# Side-chain replacements in a minibinder against RuvC

The starting design was a three-helix minibinder of 65 residues, set against the crossover junction endodeoxyribonuclease RuvC from Acidobacteriota. All structures and outcomes here were predicted by computation, and none was measured.

Target sequence: MARVLGLDPGTRVTGWGLLDGDTRTVTAVEFGRLLPSRNLSRPAALASLTEHLGELLGRLTPDVVVIETPFTGRFPQAALALAETRGALLVALGRWGGEIVEIEPARVKAAVVGHGRAEKQQVAYVVRHALGLRAEPPPDAADALALALCHLRSVLP

Starting binder: HPTPEEKIGEAAVAVIEMLRGEELSPAEKENAKEFFRKLVELPPEEKQGALIAHLDRVAEARAAQ

Backbone model:
Amino acid sequence: MARVLGLDPGTRVTGWGLLDGDTRTVTAVEFGRLLPSRNLSRPAALASLTEHLGELLGRLTPDVVVIETPFTGRFPQAALALAETRGALLVALGRWGGEIVEIEPARVKAAVVGHGRAEKQQVAYVVRHALGLRAEPPPDAADALALALCHLRSVLP
Amino acid sequence: HPTPEEKIGEAAVAVIEMLRGEELSPAEKENAKEFFRKLVELPPEEKQGALIAHLDRVAEARAAQ
Repeated sequence: MARVLGLDPGTRVTGWGLLDGDTRTVTAVEFGRLLPSRNLSRPAALASLTEHLGELLGRLTPDVVVIETPFTGRFPQAALALAETRGALLVALGRWGGEIVEIEPARVKAAVVGHGRAEKQQVAYVVRHALGLRAEPPPDAADALALALCHLRSVLP
Repeated sequence: HPTPEEKIGEAAVAVIEMLRGEELSPAEKENAKEFFRKLVELPPEEKQGALIAHLDRVAEARAAQ
């Protein structure tokens, strides 16, 4: 049994998903989004995100957190904002002190997103049914659940 | 532009390729799409067992080649 928390950083919204299971069964325990508090400056919003993730980690008590490696392209404003958000999450993870796994996009999203074959709605739909969820997760949470699922399957035969 | 059904089929293939850790052949892709159509119709509590069985069948078929 392993508790795996996936994190999918966005510029404003970070998706998260907690899976519990093994090679034979996987349960989506909980999923959601981290949103910054309204009307905060960028530094204060990043600090809020760090605090909220710290609180989430304390509540969920995962065995491992899985996060996507950063995209290293040369897109200006969006890439910098994403790196800042990822940095705030890493601070919370560092303070938490548990196991962190980074997964390259090619293993989870590159085949799907890079080819334009599926949109976030379709991925969320497929993730819902692959995990046996009764309701469709928000797209950001679906991406986070997919990261966690990828890790769970990769550590099993 | 692909239809919503075609997009769902491609997303199903992508998720199964991720779970397998390798690309599917064209025949395996069609099998994955057909499997997913059936998976959608199952009760939620049966879906994971069905998925695991499908992955086992793909692995078994490849080992026999």

The binder's first two helices lay along the target helix bearing Gln122, Tyr125, Val126 and His129. The first also reached target Cys150, while the third ran past target Ala130 toward Val26 and Arg24. Each candidate carried several binder replacements and was compared with the reference, the best design up to that point.

## Glycine 21 to glutamine, isoleucine 52 to phenylalanine

Binder Gly21, in a loop, had no steady partner, and Ile52, on the third helix, rested against target Arg24. The candidate ranked far higher and became the reference. Gln21 met target Cys150, and Phe52 lay against target Val26 and Arg153, the latter also pairing with binder Asp56. Wider coverage of this edge probably helped, though neither replacement was tested alone.

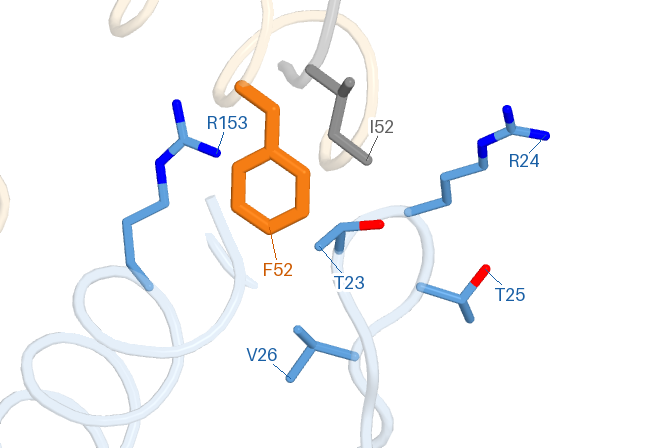
Isoleucine 52 to phenylalanine, with the old side chain gray, the new one orange, and target residues including Arg24, Val26 and Arg153 blue. Here and below, any dashes link polar atoms that lie close in one sampled model; only those that persist from model to model count as bonds in the text.

## Glutamate 22 to valine, leucine 51 to phenylalanine

The binder's loop residue Glu22 made no lasting contact, while Leu51 on the third helix touched target Ala130. This pair ranked higher and was carried forward. Val22 stayed off the interface, and Phe51 kept the same partner. The ring may have filled the space over the small alanine more fully, although a contribution from Val22 could not be excluded.

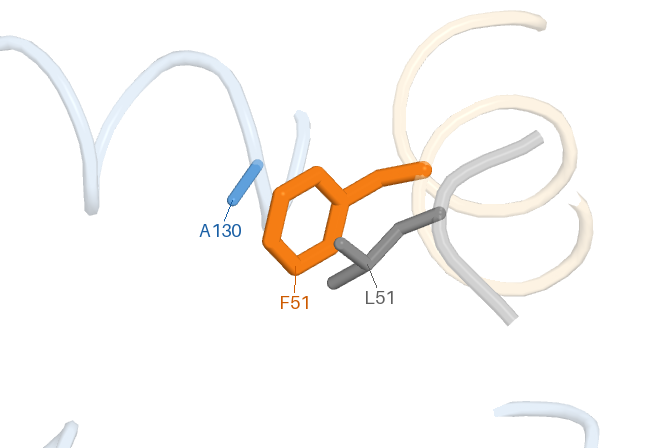
Leucine 51 to phenylalanine, beside target Ala130.

## Valine 40 to tyrosine, phenylalanine 51 to isoleucine

Val40, on the binder's second helix, sat against target Tyr125 and His129, and Phe51 covered target Ala130. The result ranked far lower, and the binder could not be placed reliably. Crowding by tyrosine or poorer filling by isoleucine was plausible, but no dependable contacts could settle it.

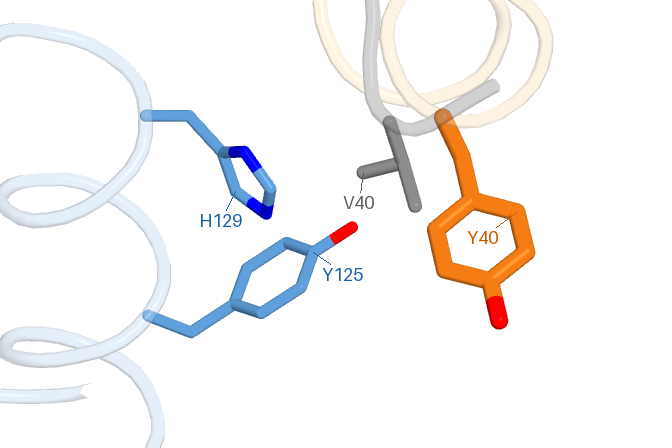
Valine 40 to tyrosine, with target Tyr125 and His129.

## Arginine 20 to leucine, glutamine 21 to glycine, asparagine 31 to aspartate

Binder Arg20 ended the first helix near the like charge of target Arg153. Gln21 by now only grazed target Arg107 and Cys150, and Asn31 on the second helix had no steady partner. Ranking higher, this candidate became the reference. Leu20 and Gly21 brushed target Arg107, which gained backbone hydrogen bonds with binder Met18 and Leu19; Asp31 remained uninvolved. Relief of charge repulsion and a more flexible turn were both possible causes.

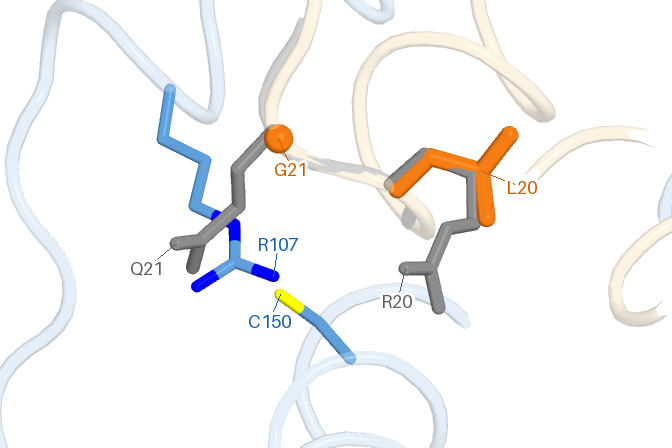
Glutamine 21 to glycine and arginine 20 to leucine, with target Arg107 and Cys150.

## Glutamate 10 to threonine, alanine 14 to phenylalanine

On the binder's first helix, Glu10 lacked a regular contact and Ala14 touched target Ala111. The ranking hardly moved, so the reference stayed. Thr10 skimmed target Glu119, and Phe14 spread over target Val108, Ala111, Val112 and Val123. Binder Met18 lost target Cys150, perhaps offsetting the added packing.

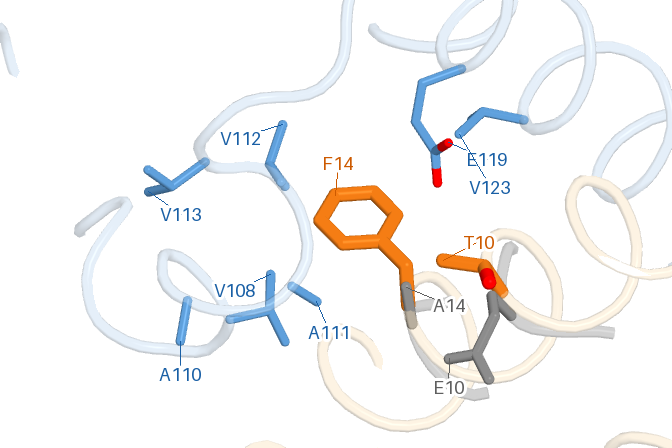
Alanine 14 to phenylalanine and glutamate 10 to threonine, with target Val108, Ala111, Val112, Glu119 and Val123.

## Phenylalanine 36 to tyrosine, valine 40 to isoleucine, phenylalanine 51 to methionine

Binder Phe36 and Val40 shared target Tyr125 and His129, with Phe36 also on target Val126 and Phe51 on target Ala130. Together the replacements ranked far lower. Tyr36 hydrogen-bonded to the target backbone at Tyr125 and Val126, Ile40 lost target His129, and Met51 kept its partner. Burying a hydroxyl may have cost more than its bonds returned.

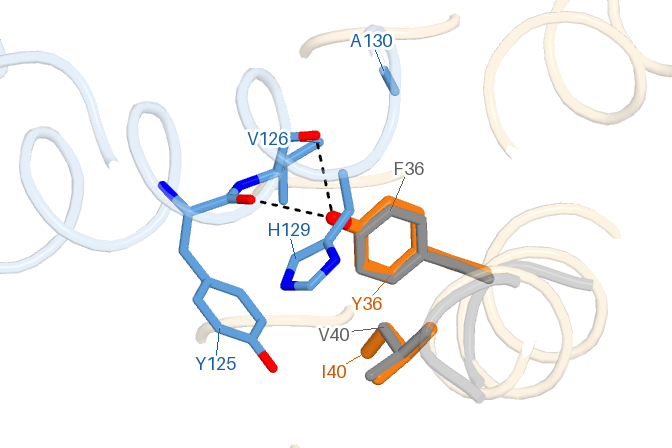
Phenylalanine 36 to tyrosine and valine 40 to isoleucine, with target Tyr125, Val126 and His129.

## Lysine 7 to arginine, glutamine 48 to proline, phenylalanine 52 to glutamine

Binder Lys7 leaned on target Gln122. Gln48 bonded to the backbone of target Val26 and touched target Leu131, while Phe52 covered target Arg24 through Val26 and Leu149. The candidate ranked about level and was not kept. Arg7 held the same contact, Pro48 met target Leu131 and Gly132, and Gln52 hydrogen-bonded to target Arg153, possibly compensating for the missing ring.

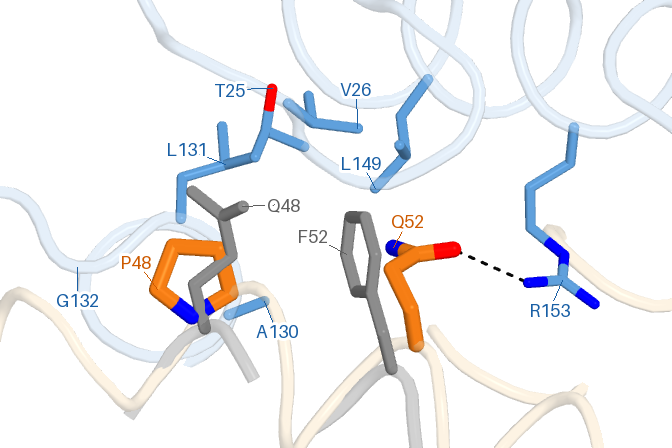
Phenylalanine 52 to glutamine and glutamine 48 to proline, with target Val26, Leu131, Gly132 and Arg153.

## Methionine 18 to tryptophan, leucine 55 to tryptophan

Binder Met18 nestled among target Ala111, Ala146, Leu147 and Cys150, and Leu55 touched target Arg153. With two tryptophans, the design ranked lower. Trp18 reached target Pro105 and Asp143 but left Ala111 and Cys150, and the backbone bonds to target Arg107 disappeared. Trp55 added target Leu149 and Val155. Flexible methionine probably fitted its site better than a rigid ring.

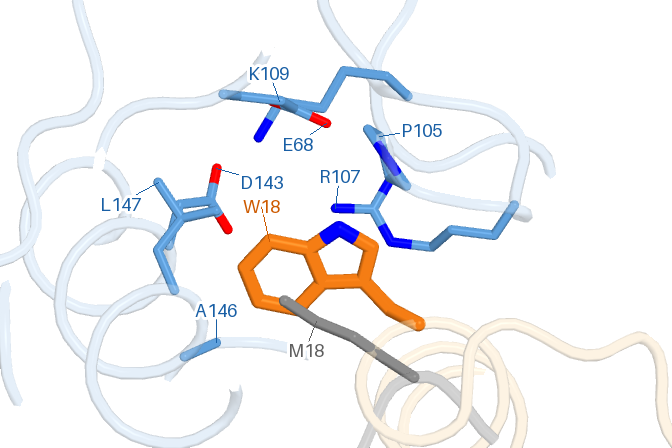
Methionine 18 to tryptophan, with target Pro105, Arg107, Asp143, Ala146 and Leu147.

## Valine 40 to serine, phenylalanine 51 to serine

Binder Val40 and Phe51 provided nonpolar cover for target Tyr125, His129 and Ala130. This candidate ranked far lower and yielded no trustworthy arrangement of the complex. Two small polar side chains presumably removed too much hydrophobic surface from the interface or the binder's own core.

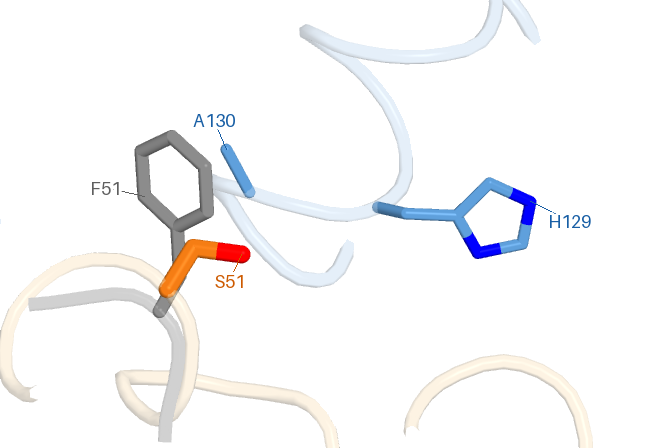
Phenylalanine 51 to serine, with target His129 and Ala130.

## Glutamate 10 to aspartate, phenylalanine 36 to tyrosine, aspartate 56 to asparagine

Binder Glu10 had no stable partner, Phe36 lay across target Tyr125, Val126 and His129, and Asp56 formed a salt bridge with target Arg153. The combination ranked far lower. Tyr36 retained only target Val126, and Asn56 made a hydrogen bond in place of the salt bridge. A second large drop involving Tyr36 suggested that its hydroxyl suited this site poorly, though it was never isolated.

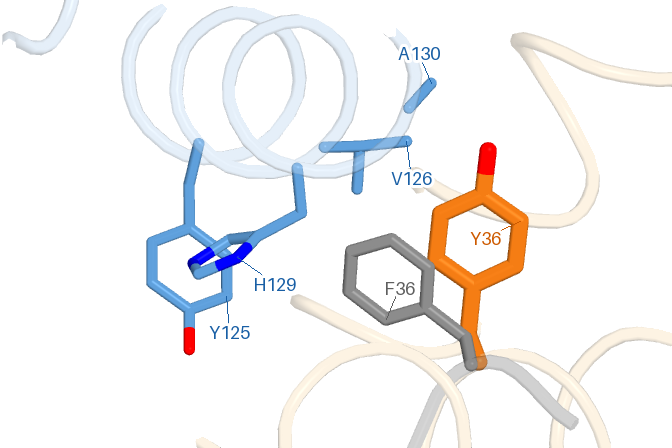
Phenylalanine 36 to tyrosine, with target Tyr125, Val126, His129 and Ala130.

## Alanine 11 to glycine, leucine 39 to phenylalanine

Ala11 on the binder's first helix fitted against target Gln122 and Val123, and Leu39 on the second met target His129. A far lower ranking followed. Gly11 made only glancing contact, and although Phe39 kept the histidine, binder Phe36 and Val40 lost it. Glycine may have loosened the helix while the new ring displaced its neighbours.

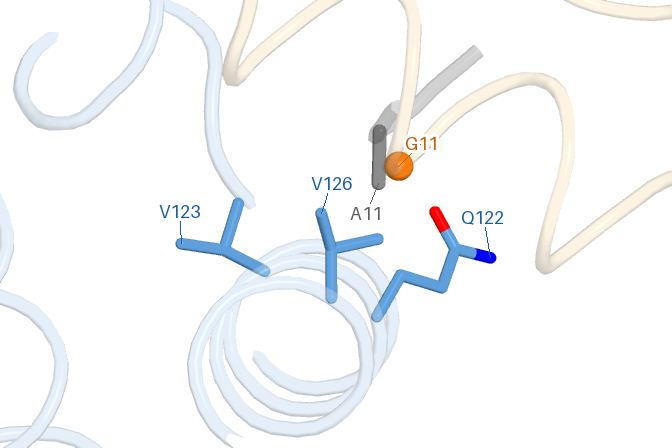
Alanine 11 to glycine, with target Gln122, Val123 and Val126.

## Proline 44 to serine, phenylalanine 51 to isoleucine, phenylalanine 52 to asparagine

Along the binder's third helix, Pro44 grazed target Gly132, Phe51 covered target Ala130, and Phe52 spanned target Arg24 through Val26 and Leu149. The candidate ranked far lower. Ser44 and Ile51 kept those partners, while Asn52 hydrogen-bonded to target Arg153 and the Arg24 backbone. These bonds apparently could not make up for losing both rings and the backbone bonds to target Arg107.

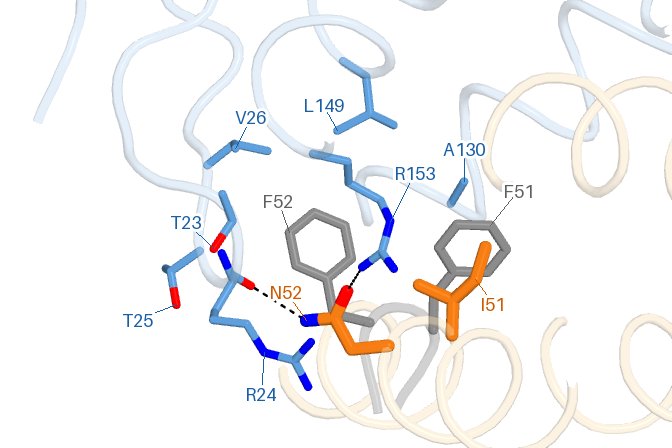
Phenylalanine 52 to asparagine and phenylalanine 51 to isoleucine, with target Arg24, Val26, Ala130 and Arg153.

## Alanine 11 to tyrosine, glycine 21 to tryptophan

Binder Ala11 sat against target Gln122 and Val123, and Gly21 lightly touched target Arg107. Enlarging both gave a design that ranked lower. Tyr11 added target Glu119 and Trp21 reached target Ala106, but binder Met18 and Leu19 lost their backbone bonds to target Arg107. The bulk may have nudged the first helix out of position.

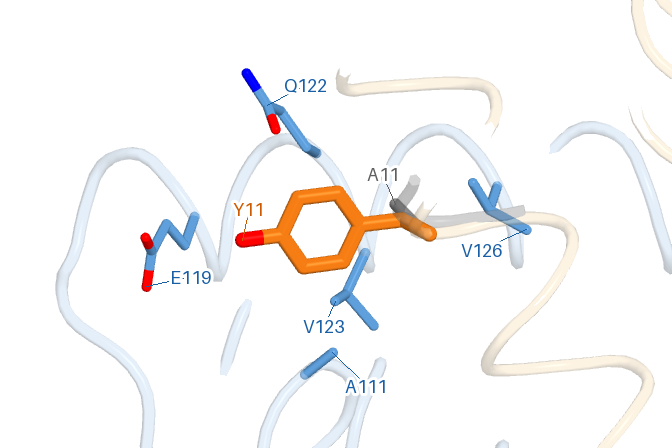
Alanine 11 to tyrosine, with target Glu119, Gln122 and Val123.

## Lysine 47 to glutamine, phenylalanine 52 to tyrosine

Binder Lys47 hydrogen-bonded to target His129 and touched target Gly132; Phe52 lay over target Arg24 through Val26 and Leu149. This pair ranked lower. Gln47 preserved the bond but lost the glycine contact, and Tyr52 exchanged target Thr25 for Thr23. Such modest differences did not clearly explain the drop.

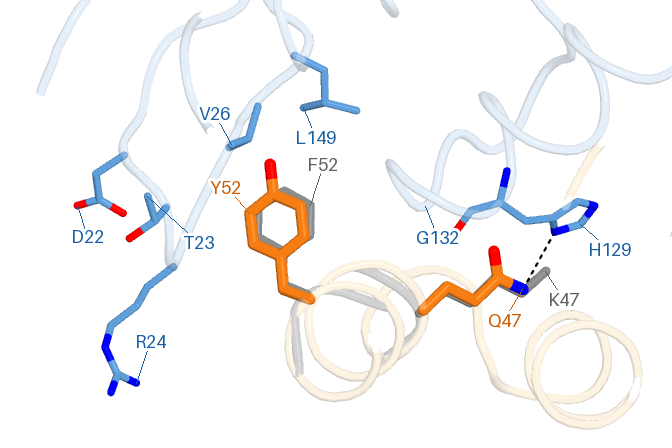
Phenylalanine 52 to tyrosine and lysine 47 to glutamine, with target Thr23, Val26, His129 and Gly132.

## Proline 44 to tyrosine, phenylalanine 51 to isoleucine

Binder Pro44 scarcely reached target Gly132, while Phe51 rested on target Ala130. The new design ranked lower than the reference. Tyr44 found target Arg134 and Ile51 stayed on the alanine, but the backbone bonds to target Arg107 were lost. Every candidate with Ile51 had fallen, suggesting that a side chain branched close to the backbone fitted poorly there.

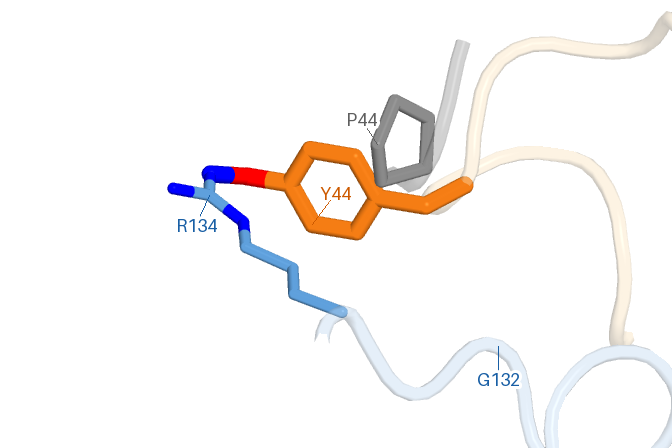
Proline 44 to tyrosine, with target Gly132 and Arg134.

## Leucine 19 to arginine, phenylalanine 51 to methionine

Binder Leu19 lay against target Leu149 and Cys150 and made a backbone bond to target Arg107; Phe51 covered target Ala130. The candidate ranked far lower, and the binder shifted on the target. Met51 retained its partner, but Arg19 only skimmed target Val26, Ala130 and Arg153. A positive charge probably fitted badly on a nonpolar patch flanked by arginines.

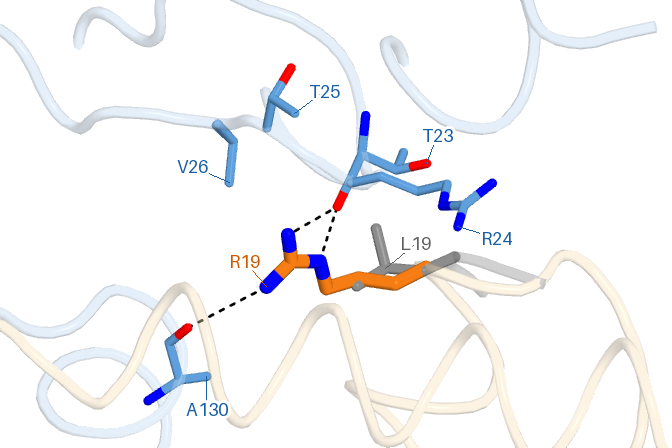
Leucine 19 to arginine, with the old binder laid onto the new pose near target Arg24, Val26 and Ala130.

## Lysine 47 to threonine, phenylalanine 51 to methionine

Binder Lys47 engaged target His129 and Gly132, next to Phe51 on target Ala130. The ranking was essentially unchanged, and the reference stood. Thr47 bonded to the histidine's backbone, and Met51 still covered the alanine. Methionine thus seemed tolerable here, pointing to the accompanying replacements as the likelier causes of its earlier drops.

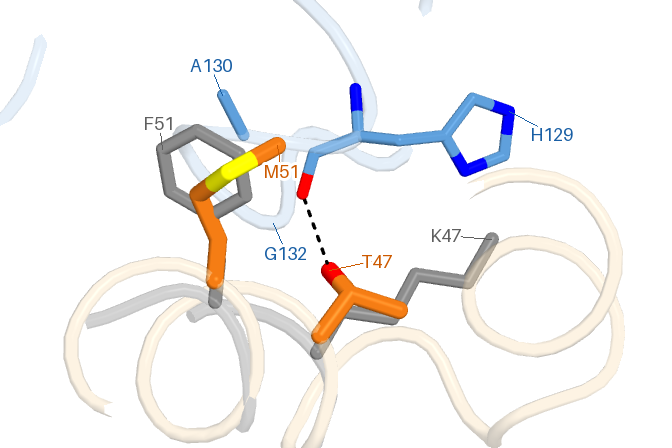
Lysine 47 to threonine and phenylalanine 51 to methionine, with target His129, Ala130 and Gly132.

## Lysine 7 to arginine, lysine 47 to arginine

Binder Lys7 touched target Gln122, and Lys47 bonded to target His129. The two arginines ranked about the same as the lysines and were not adopted. Both interactions survived, probably because each side chain remained long and positively charged.

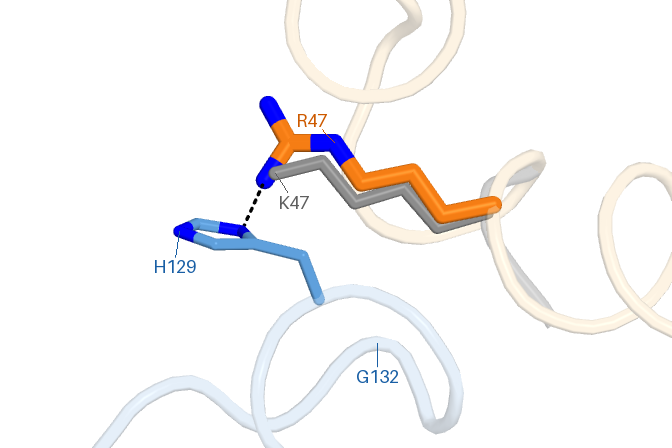
Lysine 47 to arginine, with target His129 and Gly132.

## Isoleucine 8 to valine, alanine 14 to serine, glutamine 48 to glutamate

Binder Ile8 met target Tyr125, Ala14 met target Ala111, and Gln48 bonded to the backbone of target Val26 beside Leu131. This set ranked far lower, with no reliable placement of the binder. Glutamate lacks glutamine's hydrogen-bond donor, and the other replacements reduced nonpolar surface, so any of them might have contributed.

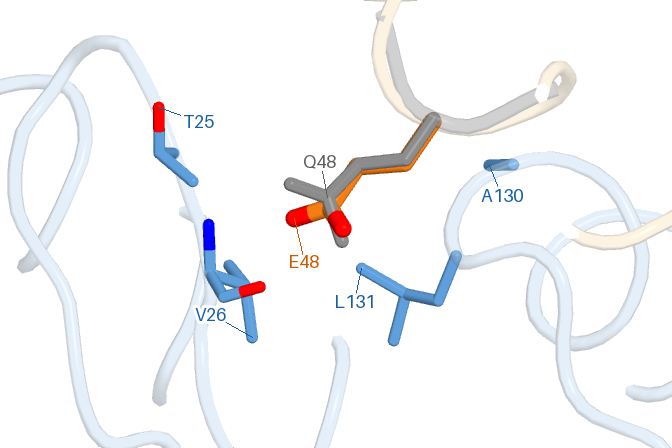
Glutamine 48 to glutamate, with the variant laid onto the reference pose near target Val26 and Leu131.

## The resulting design and its interface

The best design overall was the fourth candidate, which ranked far higher than the start. It carried arginine 20 to leucine, glutamate 22 to valine, asparagine 31 to aspartate, leucine 51 to phenylalanine and isoleucine 52 to phenylalanine, with position 21 back at glycine.

Final binder: HPTPEEKIGEAAVAVIEMLLGVELSPAEKEDAKEFFRKLVELPPEEKQGAFFAHLDRVAEARAAQ

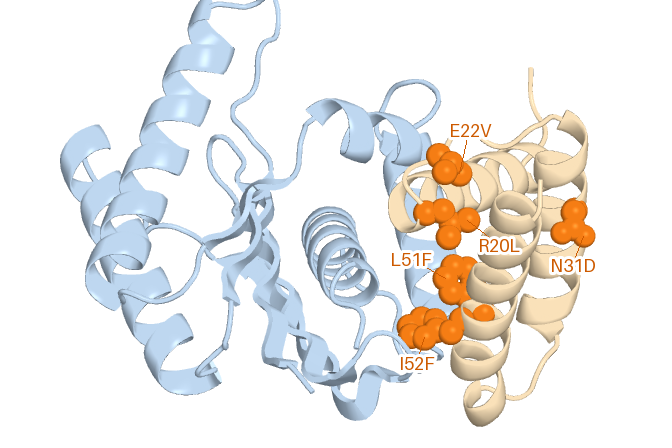
The whole final complex, with the target pale blue, the binder pale orange and side chains differing from the start as orange spheres.

In this confidently modelled interface, the predictions favored nonpolar cover for the target helix from Gln122 to Ala130. On the binder, that meant a small Ala11, aliphatic Ile8, Val15, Leu39 and Val40, and phenylalanines at 36 and 51, with methionine apparently acceptable at 51. Flexible Met18 and nonpolar Leu19 suited the patch around target Cys150 while making backbone bonds to target Arg107.

At the rim, the predictions favored a hydrogen-bonding side chain at binder position 47, Gln48 and Phe52 against target Val26, and Asp56 opposite target Arg153, with no positive charge at binder positions 19 or 20. They disfavored candidates with tyrosine at 36, isoleucine or serine at 51, glycine at 11, large rings at 11 or 18, or any tested replacement of Val40. Because replacements always came in groups, these preferences remained inferences, but added contacts alone did not ensure better predicted binding.